The target is the ribonuclease VapC from Devosia.

Target sequence: MIGVDTNVLVRVFVDEAPEQTSAALHLLSGLSQDNPAFVGTIVLIELAWVLKRSYGFDDNAILAAVDSLLESANIEIEHADMVQAAVSTAHEHGSDLADSLIALSAVAAGASKVVTFDKNAAKRIAGMELLA

Starting nanobody, numbered sequentially rather than by an antibody scheme: EVQLVESGGGVVQPGGSLRLSCAASGSTFRIVLMAWYRQAPGKQRELVALITSTGSTESADSVKGRFTISRVNAKDTVYLQMNSLRPEDTALYYCYMVFIVNGLLGAYWGQGTLVTVSS

Predicted starting complex, target first:
Amino acid sequence: MIGVDTNVLVRVFVDEAPEQTSAALHLLSGLSQDNPAFVGTIVLIELAWVLKRSYGFDDNAILAAVDSLLESANIEIEHADMVQAAVSTAHEHGSDLADSLIALSAVAAGASKVVTFDKNAAKRIAGMELLA
Amino acid sequence: EVQLVESGGGVVQPGGSLRLSCAASGSTFRIVLMAWYRQAPGKQRELVALITSTGSTESADSVKGRFTISRVNAKDTVYLQMNSLRPEDTALYYCYMVFIVNGLLGAYWGQGTLVTVSS
Repeated sequence: MIGVDTNVLVRVFVDEAPEQTSAALHLLSGLSQDNPAFVGTIVLIELAWVLKRSYGFDDNAILAAVDSLLESANIEIEHADMVQAAVSTAHEHGSDLADSLIALSAVAAGASKVVTFDKNAAKRIAGMELLA
Repeated sequence: EVQLVESGGGVVQPGGSLRLSCAASGSTFRIVLMAWYRQAPGKQRELVALITSTGSTESADSVKGRFTISRVNAKDTVYLQMNSLRPEDTALYYCYMVFIVNGLLGAYWGQGTLVTVSS
């Protein structure tokens, strides 16, 4: 099992460096359910940020890209069940993936709530409260 | 195995229009993302436009307002409508698609279709 960095995934979704994209695709073609690429949660958050800030993906497009990674047998996602729940929460409430992951990871660690100054996150994400 | 076939390239005068198409065929697949890239002689390949499975689009600044990417959901086909063509748009245009095929993430390039803009 090989770990992949954010820029490898970026080259799959947006090819601006053909030799790097060819290398990334060659890597993927050699992977399988028994020998997948590992994608950490930090890598997913960085990928979402890069796709949004550098390539103009909206939130729905970012969620679709993460969904494709979750459903791919040659990709293993760190804490996949939590990431899947975060994607579902983000779809249902129109919230971003990072906020949903923050809430779910805190609850998994035994936190009773997450406090935030973000009014939209507090309204949209179960387990988040506005700190007034 | 998935194959991509581009069409619609050709020679056109400055200010003219062309419509490129790229059709995917092969095994059962689900398309994640479709894009058009171009490569002019002596230059690196560059993104022209992309469209996601949700219909979101992005285009390079050099073509915004002139080129429009679109897809037909009932067909595995992506289009690039190119208007107000300029000599600097002359390039080999490539289709690129990201797929899930038999549960595996992958991507494929087309063979390319040549667009020449000259008087």

The structures and binding effects here all come from computation, and experiments might show something different.

The first mutant carries G103Y in the nanobody's CDR3, a replacement predicted to reduce affinity. In the starting design, G103 makes a main-chain hydrogen bond with the backbone of target A73. With tyrosine there, the model cannot place the nanobody reliably, so there are no new contacts to read. A bulky ring may be hard to accommodate where the two backbones come so close.

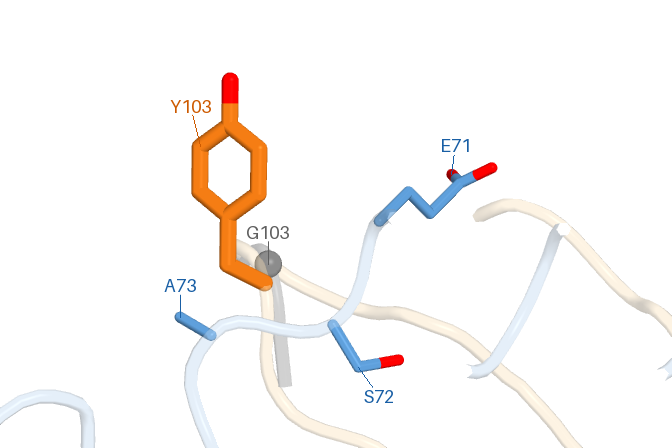
G103Y beside target E71, S72 and A73, with the mutant laid onto the earlier pose, the old residue in gray, the new one in orange and the target in blue. Throughout, dashed lines are the polar contacts of just the one model drawn; the text follows the consensus of the predictions, so the two can differ.

Relative to the starting design, I100R, also in CDR3, makes the predicted interaction weaker. I100 rests against target S68 and E71, whereas the arginine mutant has no dependable docking position. The nearby glutamate might seem to invite a positive charge, but any such attraction apparently fails to make up for losing a compact hydrophobic side chain.

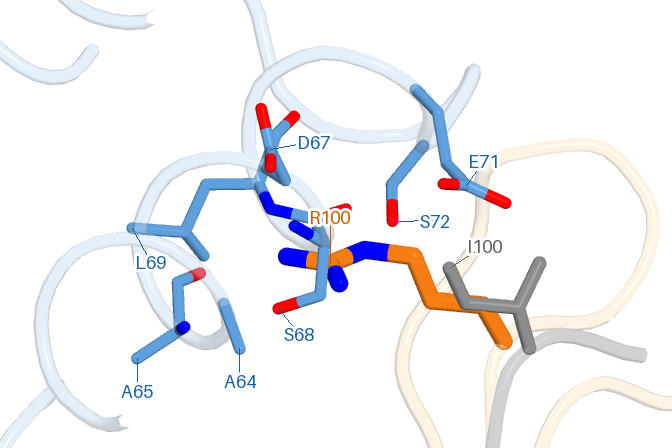
I100R laid onto the earlier pose, near target S68, E71 and S72 and their neighbors.

T54S, in CDR2, yields a binder expected to grip the target about as firmly as before. T54 only grazes target N60 and A64, and the serine similarly brushes N60 and A61. The methyl group that is lost seems to do little at this edge of the interface, and the starting design remains the current lead.

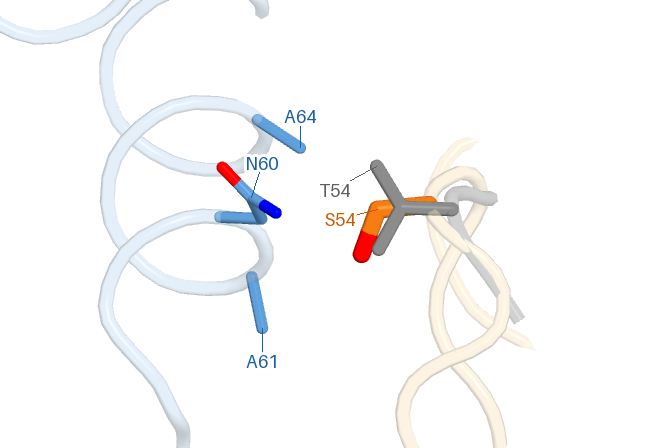
T54S with target N60, A61 and A64.

Given G103S, the nanobody is likely to bind much as the current lead does. Serine keeps the main-chain hydrogen bond to target A73 and adds no other contact. The position evidently does not demand glycine, since a small side chain fits, but nothing is gained and the replacement is not kept.

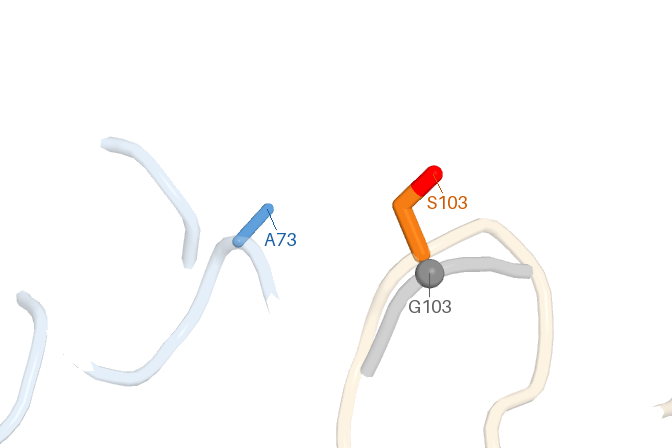
G103S next to target A73.

E58N, in CDR2, is modelled as an affinity-enhancing change. The glutamate simply lies against target G56, while the shorter asparagine hydrogen-bonds to the backbone of target Y55. An amide can donate a hydrogen bond, which a charged carboxylate cannot, and that may explain the gain. Removing a negative charge near target D58 could also help. Elsewhere, binder L105 picks up a contact with target L28. This mutant becomes the current lead.

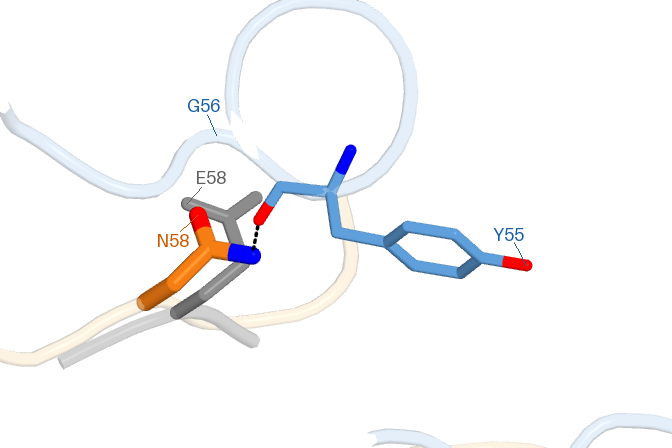
E58N with target Y55 and G56.

Compared with that lead, T52V in CDR2 together with L104R in CDR3 makes the computed interaction stronger. V52 sits against target A61 just as the threonine does, with a methyl in place of the hydroxyl. At binder position 104, leucine lies against target A73 and N74. Arginine stays on N74 and also reaches the backbone of target L28, S29 and L31, forming hydrogen bonds there. These residues lie where a helix gives way to a loop, a place where exposed carbonyls suit a guanidinium group. Binder Y96 also gains contact with target D15, while L105 loses its contact with target L28. The arginine is the more conspicuous change, but the two contributions cannot be separated. Both are carried forward.

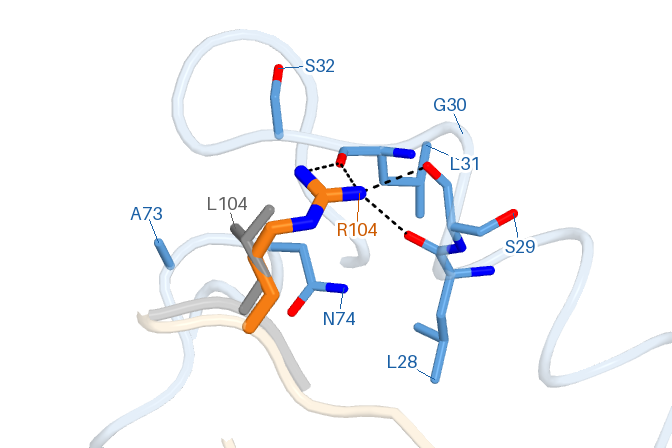
L104R among target L28, S29, L31, A73 and N74.

Pairing I100V with G103V yields a binder predicted to hold the target less firmly than the current lead. V100 still touches target E71 but, being a carbon shorter than isoleucine, no longer reaches S68. V103 keeps the backbone hydrogen bond to target A73 and adds side-chain contact with it. The loss could come from thinner packing at 100, from a branched residue straining the loop at 103, or from both.

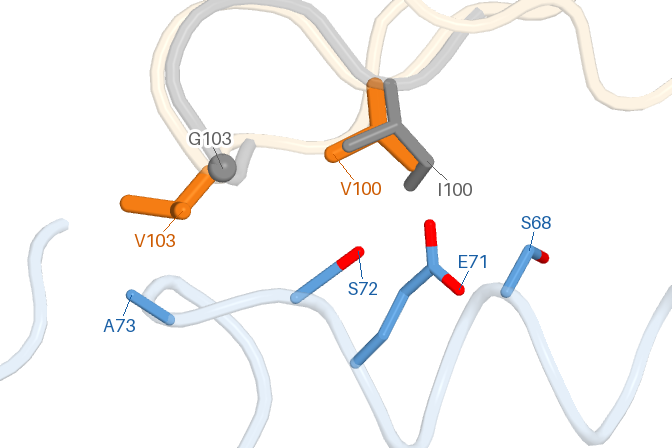
I100V and G103V with target S68, E71, S72 and A73.

With I100S alone, the nanobody will likely bind far worse. The isoleucine covers target S68 and E71, and with serine in its place the model finds no trustworthy arrangement of the complex. Taken with the arginine mutant, this suggests that the position needs nonpolar bulk, even though the target residues it meets are polar.

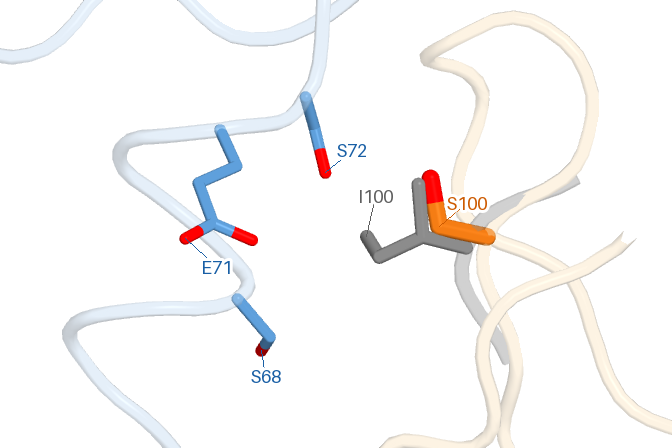
I100S with target S68, E71 and S72.

G106H, in CDR3, is computed to be a strongly affinity-reducing change. G106 makes only glancing contact with target L25, yet the histidine leaves the binding mode uncertain. That faint contact does not explain so large an effect. There may be no room for a ring, or the loop may need a backbone conformation that comes easily only to glycine.

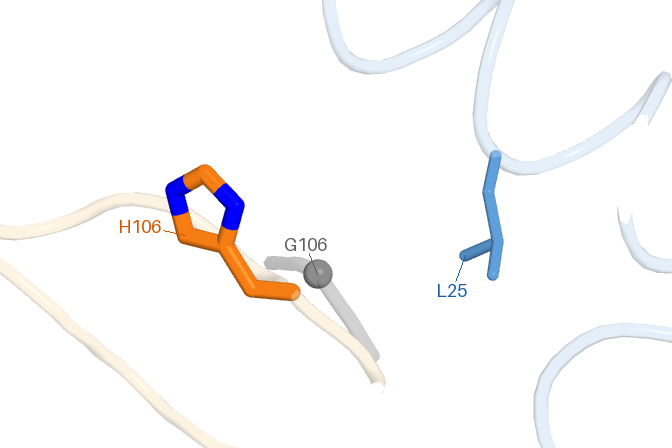
G106H beside target L25.

Relative to the current lead, Y96H with I100D makes the modelled interaction much weaker. Binder Y96 hydrogen-bonds to the backbone of target V12 and lies against V12, D15 and T21, while I100 meets target S68 and E71. The double mutant cannot be docked with any assurance. Histidine has less reach than tyrosine, and aspartate would put a negative charge near target E71. Since other polar residues at 100 already fare poorly, this result says little about Y96 itself.

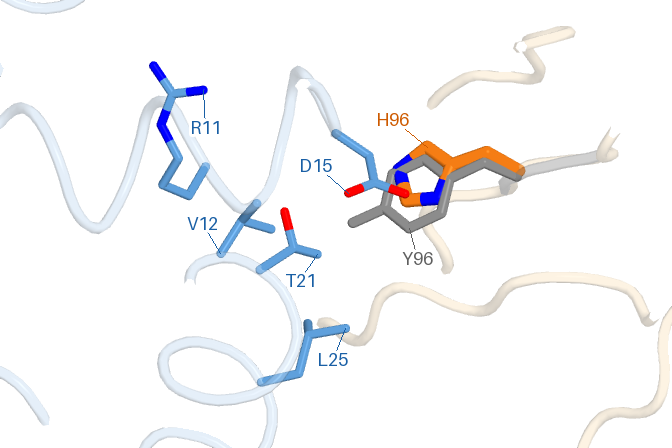
Y96H laid onto the earlier pose, with target R11, V12, D15, T21 and L25.

Combining G103P with R104L gives a nanobody expected to grip far less firmly. In the current lead, G103 pairs with the backbone of target A73, and R104 bonds to the backbone of target L28, S29 and L31. No reliable complex emerges for the mutant. Proline lacks an amide hydrogen and restricts the main chain, while leucine cannot make the arginine's side-chain hydrogen bonds. The starting design does dock with leucine at 104, which makes proline the likelier cause of the lost pose, though neither replacement is isolated here.

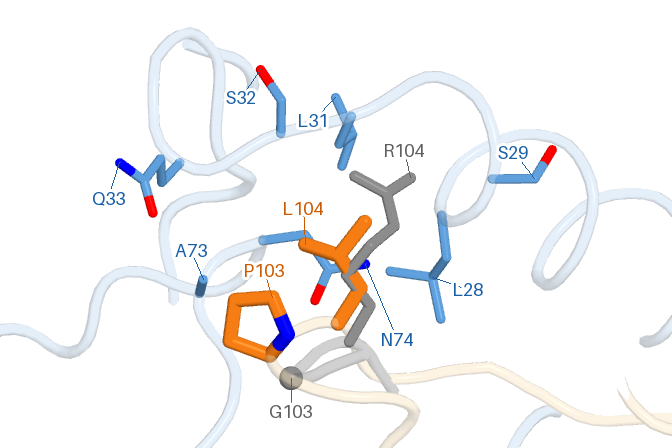
G103P and R104L with target L28, S29, L31, A73 and N74.

If the current lead is given V52F and G103A, it is predicted to bind much worse. V52 touches only target A61, whereas phenylalanine spreads over F57, A61, A64 and A65. A103 preserves the backbone bond to target A73. Around the new ring, however, binder L33 shifts from target F57 to F13, binder N58 loses contact with target G56, and binder V98 comes away from target F13. Because serine is tolerated at 103, I suspect the phenylalanine, whose extra contacts seem to come at the cost of its neighbors' fit.

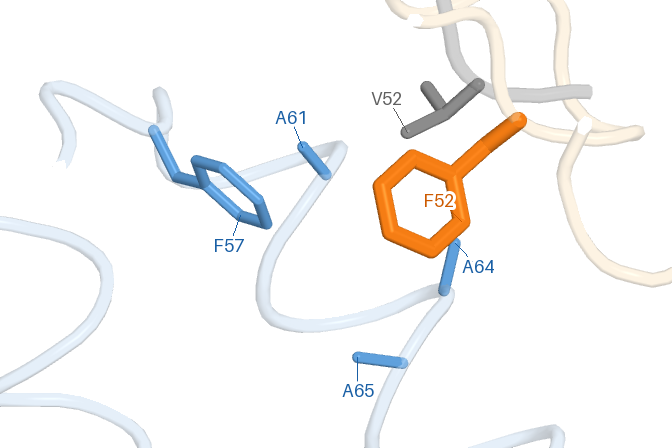
V52F against target F57, A61, A64 and A65.

V32T in CDR1 plus S56K in CDR2 is, by prediction, a strongly affinity-reducing combination. In the current lead, V32 rests on target S68, and binder S56 lies only loosely against target D58 and N60. The mutant's placement is too uncertain to interpret. Threonine adds polarity to a packed position, and lysine may be too long to pair usefully with the nearby aspartate, but either could be responsible.

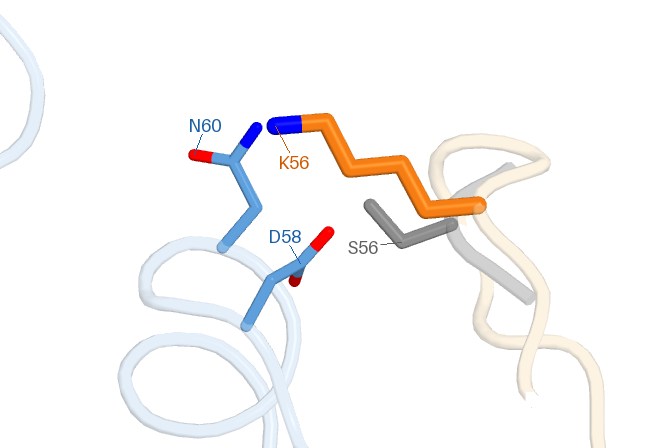
S56K laid onto the earlier pose, near target D58 and N60.

Against the current lead, the CDR1 replacements R30L and L33I make the predicted interaction far weaker. Binder R30 forms a salt bridge with target E71, and binder L33 leans on target F57. With both replaced, the model settles on no convincing pose. Leucine cannot form the salt bridge, and isoleucine moves the branch point closer to the backbone, which may spoil the fit against the aromatic ring. How the loss divides between them is unknown.

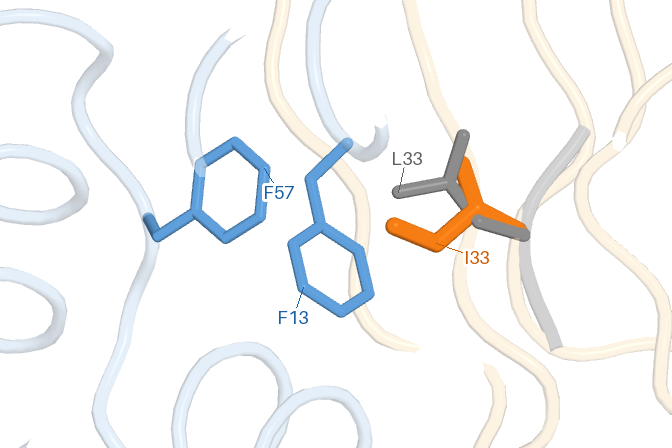
L33I with target F13 and F57.

L50R in CDR2 with I100L in CDR3 yields a binder computed to grip more firmly than the current lead. Like the leucine it replaces, R50 lies against target F57, and it adds a hydrogen bond to the backbone of target Y55. Arginine's long chain can plausibly keep the packing while its tip finds a polar partner. L100 keeps contact with target E71 and trades S68 for S72, preserving the hydrophobic bulk of isoleucine. Neither replacement is tested alone, so the gain belongs to the pair, and both are kept.

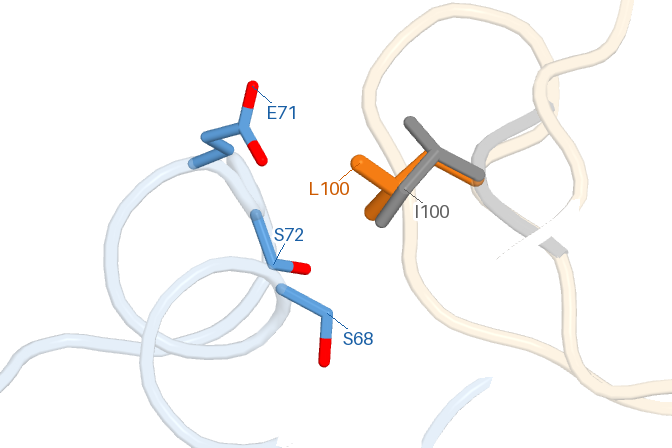
I100L with target S68, E71 and S72.

This last mutant is the best design overall. It carries L50R, T52V, E58N, I100L and L104R, has a confidently modelled interface, and is predicted to bind far better than the starting nanobody.

Final sequence: EVQLVESGGGVVQPGGSLRLSCAASGSTFRIVLMAWYRQAPGKQRELVARIVSTGSTNSADSVKGRFTISRVNAKDTVYLQMNSLRPEDTALYYCYMVFLVNGRLGAYWGQGTLVTVSS

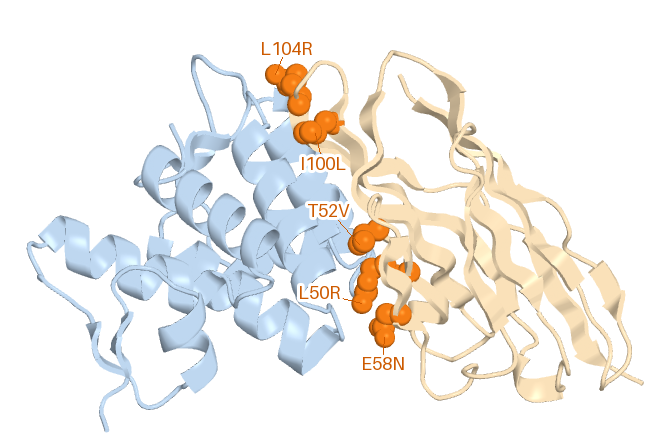
The whole final complex, with the target in pale blue, the nanobody in pale orange and the side chains that differ from the start as orange spheres.

For this target, the predictions favor snug hydrophobic packing combined with hydrogen bonds to exposed backbone. In CDR3, that means leucine or isoleucine at 100 against target E71, glycine or serine at 103 pairing with target A73, arginine at 104 reaching the backbone of target S29 and L31, and glycine at 106. In CDR2, they favor arginine at 50 by target Y55 and F57, a compact residue such as valine at 52 over target A61, and asparagine over glutamate at 58, although N58 makes no clear contact in the final model. The gains at 50, 52, 100 and 104 are seen only in pairs.

The best design also retains the salt bridge from R30 to target E71, V32 on target S68, L33 on target F57, and Y96 bonded to the backbone of target V12. Binder S56, V98, L105 and A107 contribute contacts too, as do framework Y37, R45 and W109 around target D15, though none is tested alone. The models argue against polar or charged side chains at 100 and rings at 103 or 106, and, from paired replacements, against proline at 103, an aromatic residue at 52 and changes to the CDR1 contacts.